# Shaping a nanobody against a YdhG-like protein

The target is a YdhG-like domain-containing protein from Actinomycetota, and the binder is a nanobody (VHH).

Target sequence: MGVVDDALAELPEADRECLQHVIEIARQLVPEATEGMSYGMPALKLDGKPLLGVVAAAKHLSVFPFSPEVVEAVAGRLAGFSLSKGTIRFTAEHPIPDDVVEDVVRLRQAEIRK

Starting nanobody: QVQLVETGGGLVQPGGSLRLSCTASGFTFIEYRMHWVRQAPGKGLEWLSSISYLGTTISYADSVKGRFTISRDNAKNTLYLQMNSLQPDDTAVYFCAREDLTLSGSYIDYWGQGTQVTVSS

Predicted structure:
């Protein structure tokens, strides 16, 4: 059990399942990713750099690809979501589409391996 | 070098079925969205279907929705197209195609050689 799995285990069921799904997508795409802490949040890491971080707040969930450029590249497919530089906010009731999660992970992976 | 090789084409009667395969080599298959595209005799290219990296999101053109099924097996580096209820208008060369995604957008960067499908009595 790593720090990501531990953080998710503490969440209400709906939030936990929602974030576990996002993390599972990332693990399937990047099976060599490890878990760790980055910028005070649990994250998957690749080659020592943060790949994808997750946060559960009181009223929303967030994923962090640690790249404003990655968020900008997918922003056009995220109408109805609250975005900031490096952050995609969502809820268990309005999750990020799977294909967008896949693209976020792939684009960030490509940044890391440049 | 990147290669996409389609197989499974042939002659089939109206109402019949075929399953096309596209074997990929020279690149990490799971890193790319994949597409099927066809070109009927004397016509332009017609996009048919796409499938995301893990197969979680699939799209179809209206002309084939309900009759064709795209799938992928990432362990075998193979893309599939199951074609049912084939009609003469489905006669074409069928290509698999690879989509590359960058921060500036996405585009098809490699195509297979194609496989001929002929639907005739």
């Amino acid at each position: 059990m790593g720090v990501v799995d531990d953080a998710l285990a503490e969440l209400p069921e709906a939030d936990r399942e929602c974030l576990q799904h996002v993390i599972e997508i990332a693990r399937q795409l990047v099976p060599e990713a490890t878990e760790g802490m980055s910028y005070g949040m649990p994250a998957l890491k690749l080659d020592g750099k943060p790949l994808l971080g997750v946060v559960a707040a009181a009223k929303h969930l967030s994923v962090f690809p640690f790249s404003p450029e990655v968020v900008e590249a997918v922003a056009g497919r995220l109408a109805g979501f609250s975005l900031s530089k490096g952050t995609i906010r969502f809820t268990a009731e309005h999750p990020i589409p799977d294909d967008v999660v896949e693209d976020v992970v792939r684009l960030r992976q490509a940044e890391i391996r440049k | 070098q990147v290669q996409l090789v389609e197989t499974g084409g042939g002659l089939v009667q109206p109402g019949g079925s075929l399953r096309l395969s596209c074997t990929a080599s020279g690149f990490t298959f799971i890193e790319y969205r994949m597409h099927w595209v066809r070109q009927a005799p004397g016509k332009g290219l017609e996009w048919l279907s796409s499938i995301s990296y893990l197969g979680t999101t699939i799209s179809y053109a209206d002309s084939v929705k309900g009759r064709f099924t795209i799938s992928r097996d990432n362990a075998k580096n193979t893309l599939y197209l199951q074609m049912n209820s084939l009609q003469p208008d489905d006669t074409a060369v069928y290509f698999c195609a690879r989509e590359d995604l960058t921060l500036s957008g996405s585009y098809i960067d490699y195509w297979g050689q194609g496989t001929q499908v002929t639907v005739s009595s």

The site is mostly helical. The target presents an acidic stretch made of D98, D99, E102 and D103, followed by R106 and L107. Its I25, Q28 and L29 form a largely nonpolar patch, and E69, V70, A73 and R77 lie along another part of the site. All three binding loops of the nanobody, CDR1, CDR2 and CDR3, reach this surface. Residues are numbered sequentially along each chain, without an antibody numbering scheme.

All structures, gains and losses here are computed predictions about the interface, and none has been checked by experiment. Each trial makes one or two swaps in the parent, the best design so far.

## 1. S52R/L101G

Swapping S52R in CDR2 and L101G in CDR3 gives a large predicted loss. In the parent, S52 hydrogen-bonds to the target's E102, while L101 rests against the target's D103 and L107. The variant cannot be placed reliably on the target, so its contacts are unknown. Arginine may be too long for the space serine occupies, and glycine has no side chain to pack, but either swap could be responsible.

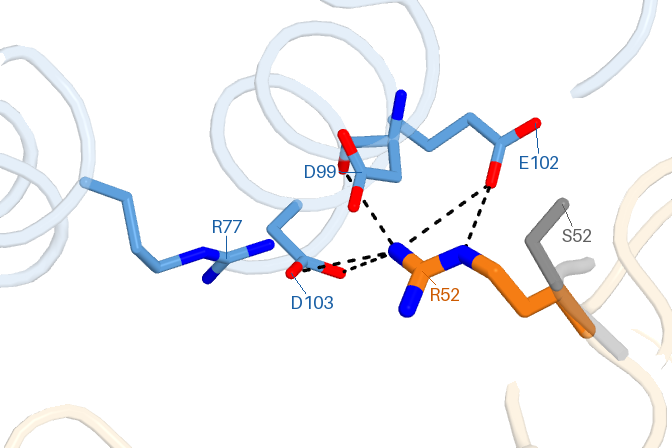
S52R is shown near target R77, D99, E102 and D103, with the old side chain in gray, the new one in orange and target residues in blue. Each close-up shows one of several predicted models, with close polar atoms joined by dashes; the text goes by what most predictions agree on, which may be fewer bonds.

## 2. Y53K/T102I

The pair Y53K/T102I brings a large predicted loss. The parent's Y53, in CDR2, lies against target L29, E102, D103 and R106, and hydrogen-bonds to D103 and, through a backbone contact, to E102. Binder T102, in CDR3, only grazes target L107. No dependable binding arrangement emerges for the variant. Losing the broad ring seems the likelier cause, although the trial does not separate the swaps.

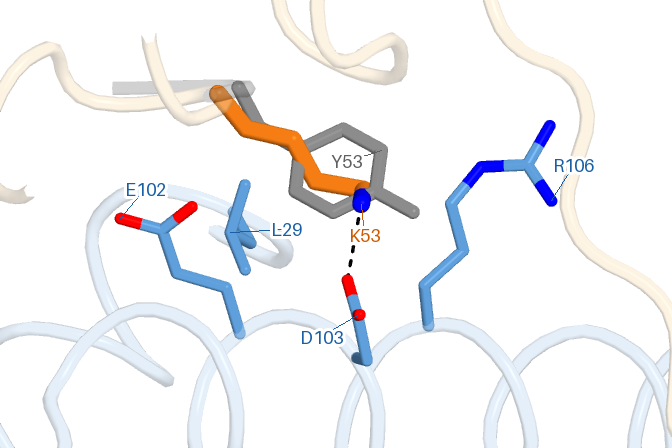
Y53K is shown among target L29, E102, D103 and R106.

## 3. R33N/L101H

With R33N/L101H, the predicted loss is large. The parent's R33, in CDR1, forms a salt bridge with target D103, despite lying near the like charge of target R77. Asparagine is shorter and neutral, while histidine puts a polar ring where leucine meets target D103 and L107. Either change could unsettle the interface, and the modelled complex is too uncertain to say which does. The starting design remains the parent.

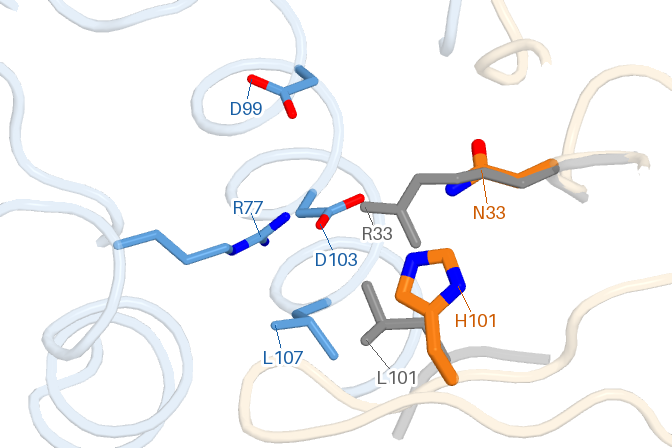
R33N/L101H is shown with target R77, D99, D103 and L107, the variant laid onto the parent's pose.

## 4. E31Q/L54V

The swaps E31Q/L54V yield a predicted gain. In CDR1, Q31 trades the glutamate's salt bridge with target R106 for a hydrogen bond, keeping the packing and the backbone hydrogen bond to that residue. In CDR2, the shorter V54 lets go of target I25 but stays against Q28, L29 and E102, and adds a backbone hydrogen bond to E102. Nearby, binder T56 now packs against target I25 and E102.

A smaller side chain at binder position 54 may let the loop settle more closely, though neither swap can be credited alone. Both are carried forward.

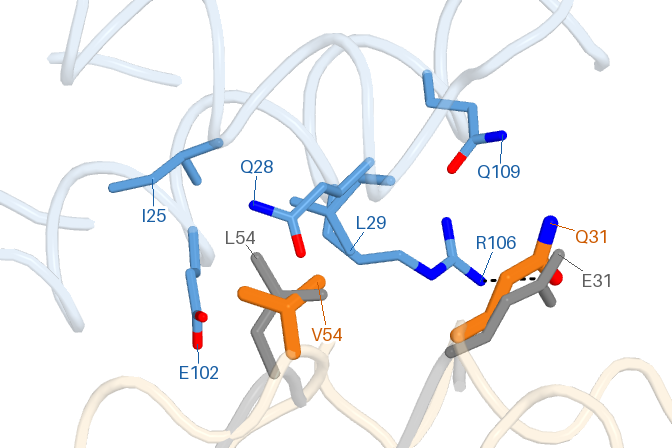
E31Q/L54V is shown with target I25, Q28, L29, E102, R106 and Q109.

## 5. D100L

A predicted gain follows from D100L in CDR3. Neither the aspartate nor the leucine makes lasting contact with the target, so the contacts do not explain the result. Removing a negative charge may help near an acidic surface, or leucine may favor a useful loop shape, but both ideas are conjecture. The parent now carries E31Q/L54V/D100L.

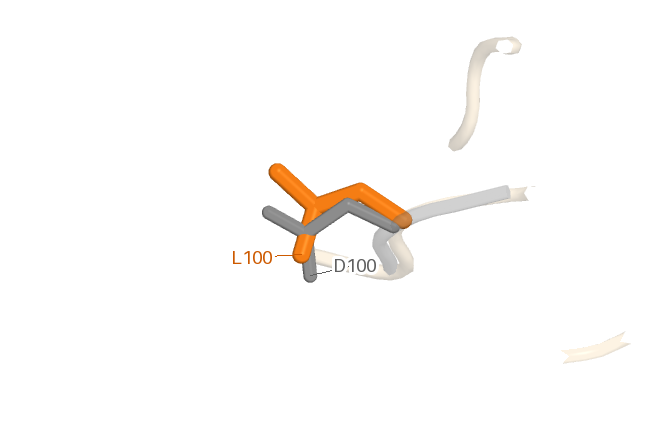
D100L is shown with no target residue close enough to be drawn.

## 6. V54N

V54N produces a large predicted loss. The parent's valine sits against target Q28, L29 and E102, whereas asparagine makes only a hydrogen bond to Q28. The effect spreads to CDR1: binder I30 leaves target L29, Q31 loses a hydrogen bond to target R106, and R33 loses one to the backbone of target D99. This patch appears to prefer a nonpolar partner. An amide is costly to strip of water, and the new bond probably cannot repay both that cost and the lost packing.

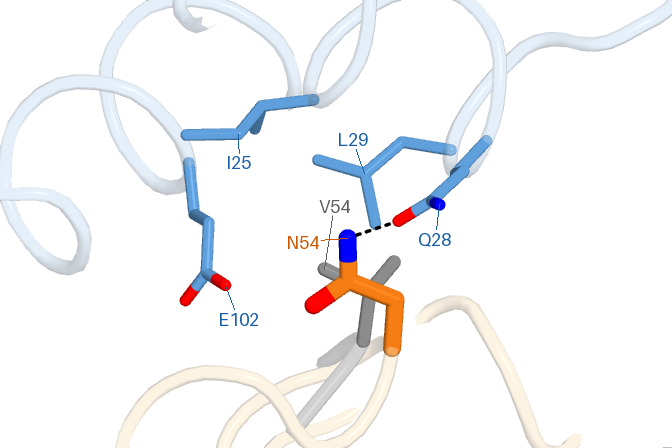
V54N is shown beside target I25, Q28, L29 and E102.

## 7. T56K/L103Y

Together, T56K/L103Y give a large predicted loss. In CDR3, the tyrosine keeps the leucine's contacts with target E69 and V70, gives up L107, and reaches A73 and E111, hydrogen-bonding to the latter. In CDR2, the lysine still touches target I25 and D98 but loses the threonine's packing and hydrogen bond with E102.

Target E102 also loses its backbone hydrogen bond with binder Y53 and its packing with V54, although it gains a hydrogen bond from binder T57. Disruption around E102 plausibly outweighs the tyrosine's new contacts, but the tyrosine may share the blame.

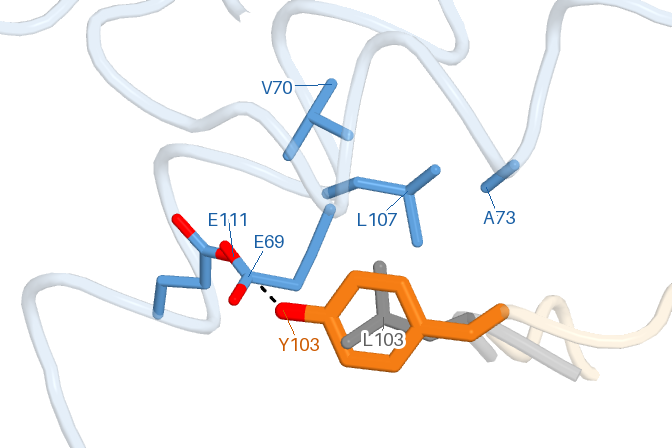
L103Y is shown with target E69, V70, A73, L107 and E111.

## 8. R33N

On its own, R33N causes a large predicted loss. The parent's arginine makes a salt bridge with target D103 and a hydrogen bond to the backbone of D99. With asparagine, the nanobody finds no convincing position on the target. This swap therefore does harm without the L101H that accompanies it in trial 3. The arginine's reach and charge seem to be worth more than any relief from repulsion by target R77.

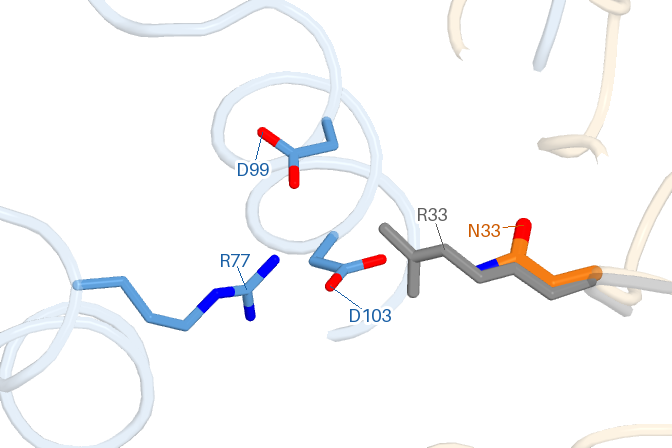
R33N is shown near target R77, D99 and D103.

## 9. Y53F

Y53F, which removes a hydroxyl group, results in a predicted gain. Phenylalanine keeps the ring's contacts with target L29, E102, D103 and R106 and the backbone hydrogen bond to E102, while the hydrogen bond to D103 disappears. Elsewhere, binder L101 gains packing against target R106, and binder R33 loses its bond to the backbone of target D99.

The ring appears to be the useful part of this residue. A hydroxyl at an interface must give up its bonds to water, and here it may recover too little in return. Y53F joins the parent.

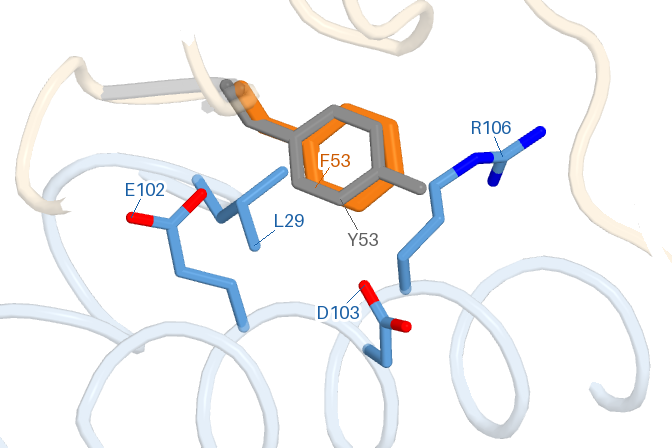
Y53F is shown among target L29, E102, D103 and R106.

## 10. V54L/T56N

The CDR2 pair V54L/T56N leads to a predicted loss. Leucine regains target I25 and keeps all of the valine's contacts, including the backbone hydrogen bond to E102. Asparagine retains a hydrogen bond to target E102, but loses the threonine's backbone bond to it and the packing against I25, D98 and E102. Binder T57 also loses its bond to the backbone of target D99. The contacts point toward T56N, though the larger leucine could be displacing its neighbor.

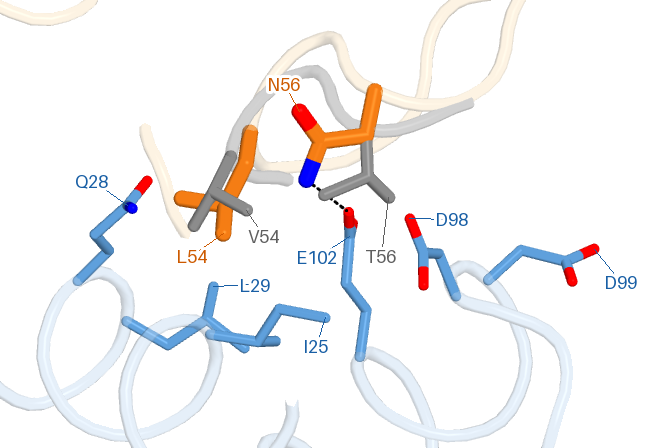
V54L/T56N is shown with target I25, Q28, L29, D98, D99 and E102.

## 11. V54F

For V54F, the prediction is a large loss. Valine fits against target Q28, L29 and E102, while the phenylalanine variant has no trustworthy placement. Nonpolar character alone is apparently insufficient at this position. Valine and leucine can both be accommodated, but a rigid aromatic ring is probably too bulky.

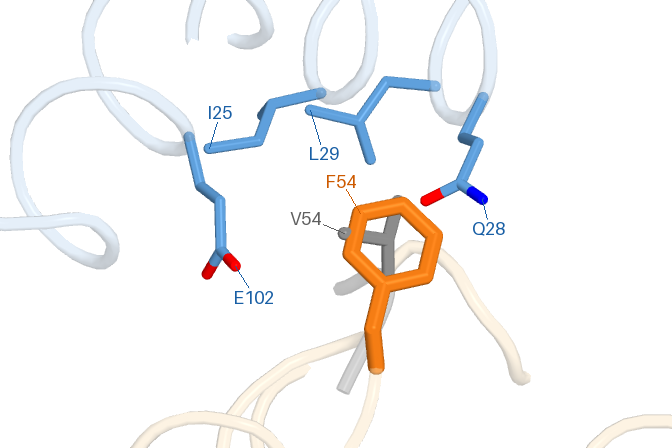
V54F is shown beside target I25, Q28, L29 and E102.

## 12. F53R

F53R comes out as a predicted loss. The arginine forms salt bridges with target E102 and D103 and keeps most of the ring's contacts, apart from packing against D103. Binder I30 also gains contact with target Q28. Binder T56, however, loses its packing against target I25 and its hydrogen bonds to E102, bonding to D98 instead. Complementary charge seems not to compensate for the missing ring and the rearranged contacts of CDR2.

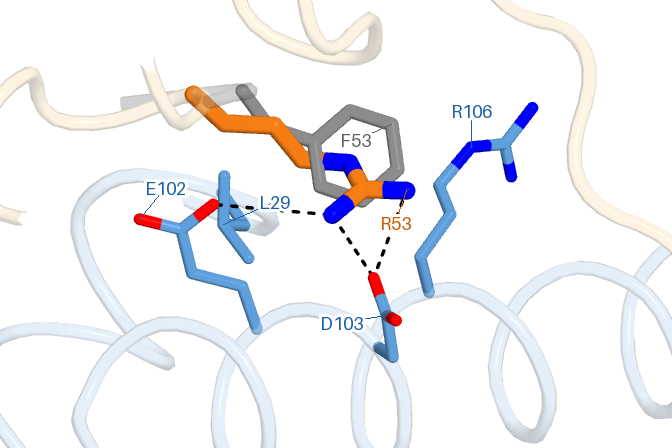
F53R is shown among target L29, E102, D103 and R106.

## 13. F53N/L101E

A large predicted loss accompanies F53N/L101E. In the parent, both F53 and L101 lie against target D103 and R106, with the ring also covering L29 and E102 and the leucine reaching L107. The swaps make both side chains polar, and no reliable complex is predicted. Loss of nonpolar packing is a reasonable explanation, but each swap's share is unknown.

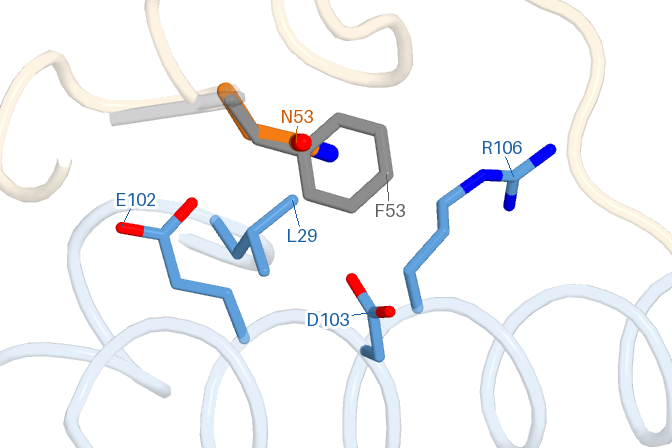
F53N is shown with target L29, E102, D103 and R106, the variant laid onto the parent's pose.

## 14. R33N

R33N, now made in the parent that carries F53, again gives a large predicted loss. Here the arginine has its salt bridge with target D103 but no bond to the backbone of D99. Removing it still leaves the nanobody without a well-defined position, which suggests that the charge pairing matters more than that backbone bond.

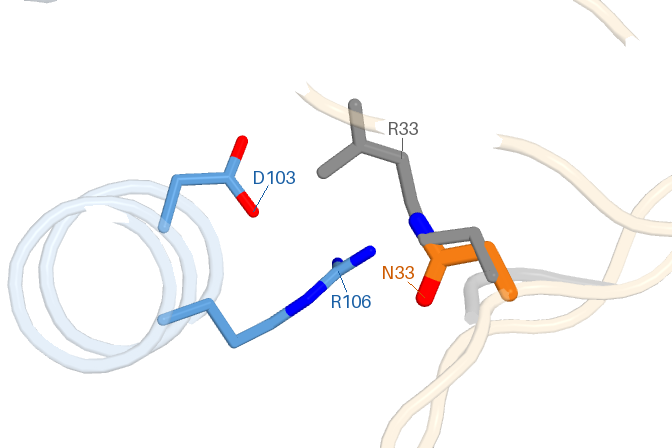
R33N is shown near target D103 and R106.

## 15. Q31D

The CDR1 swap Q31D registers a predicted loss. Aspartate keeps the packing and backbone hydrogen bond with target R106 and replaces the glutamine's other hydrogen bond with a salt bridge. Binder R33 is no longer close to target R77, but binder T57 loses its bond to the backbone of target D99. The shorter side chain may pull the loops slightly out of place, or its charge may suit the acidic site poorly. As in trial 4, the design with neutral glutamine fares better.

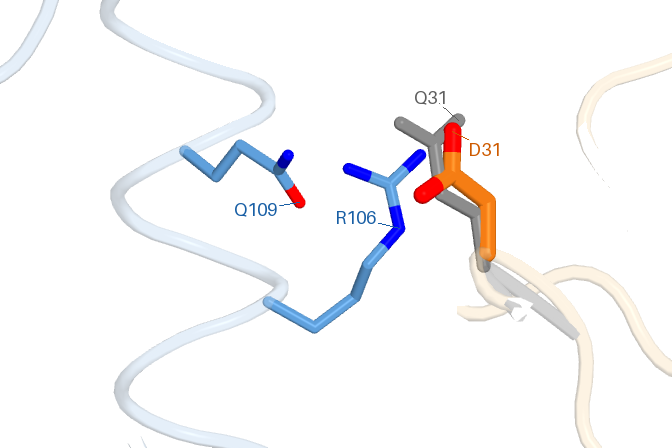
Q31D is shown beside target R106 and Q109.

## 16. T57K

T57K in CDR2 leaves the prediction essentially unchanged. Lysine still lies against target D99 but loses the threonine's hydrogen bond to that residue's backbone, and it forms no salt bridge. Binder R33 is again farther from target R77. The position appears fairly tolerant, or else small effects cancel. The parent keeps T57.

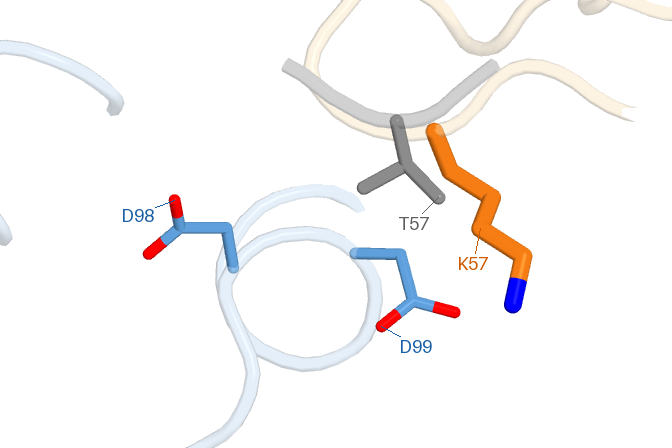
T57K is shown next to target D98 and D99.

## 17. L101E

Made alone, L101E incurs a large predicted loss. The parent's leucine nestles against target D103, R106 and L107, and the glutamate variant cannot be positioned with confidence. Although target R106 offers a possible partner, glutamate would also bring negative charge next to D103 and the nonpolar L107. A need for hydrophobic packing would fit this result and the paired trials that put glycine, histidine or glutamate here.

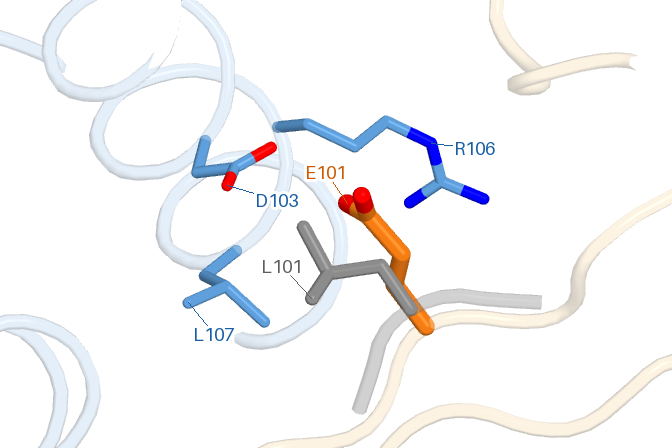
L101E is shown with target D103, R106 and L107.

## The resulting design

The best design is the parent established in trial 9, which carries E31Q/Y53F/L54V/D100L. It represents a large predicted gain over the start, and its interface is modelled with confidence.

Final nanobody: QVQLVETGGGLVQPGGSLRLSCTASGFTFIQYRMHWVRQAPGKGLEWLSSISFVGTTISYADSVKGRFTISRDNAKNTLYLQMNSLQPDDTAVYFCARELLTLSGSYIDYWGQGTQVTVSS

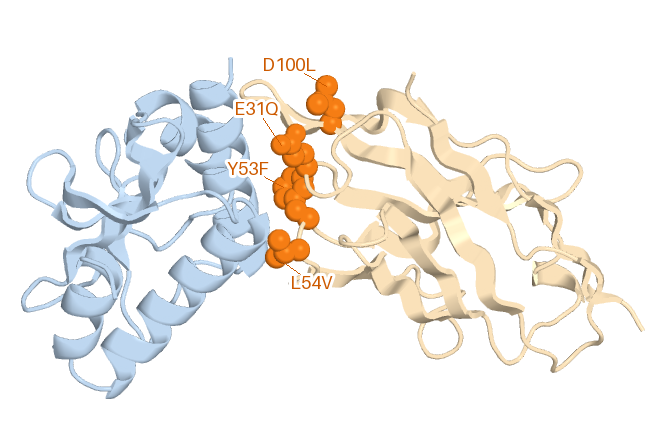
The whole final complex is shown with the target in pale blue, the binder in pale orange and the side chains that differ from the start as orange spheres.

## What this target wants from a binder

The predictions favor close nonpolar packing, even on this highly charged surface. Binder position 53 does best with a plain aromatic ring against target L29, E102, D103 and R106. Position 54 favors a compact aliphatic side chain beside target Q28 and L29, and position 101 a leucine against target D103, R106 and L107.

Around this core, the favored polar contacts are a salt bridge from binder R33 to target D103, a neutral Q31 against target R106, and hydrogen bonds to target E102 from S52, T56 and the CDR2 backbone. Binder L103 extends the packing to target E69, V70 and L107. The case for keeping S52, T56 and L103 is less certain, because each is changed only alongside another swap. Binder position 57 tolerates lysine, and position 100 prefers leucine to aspartate without steadily touching the target.

In the binder, the predictions argue against asparagine at 33, asparagine or phenylalanine at 54, arginine in place of the ring at 53, and acidic side chains at 31 or 101. They favor preserving the packing and the hydrogen bonds around target E102 over adding salt bridges.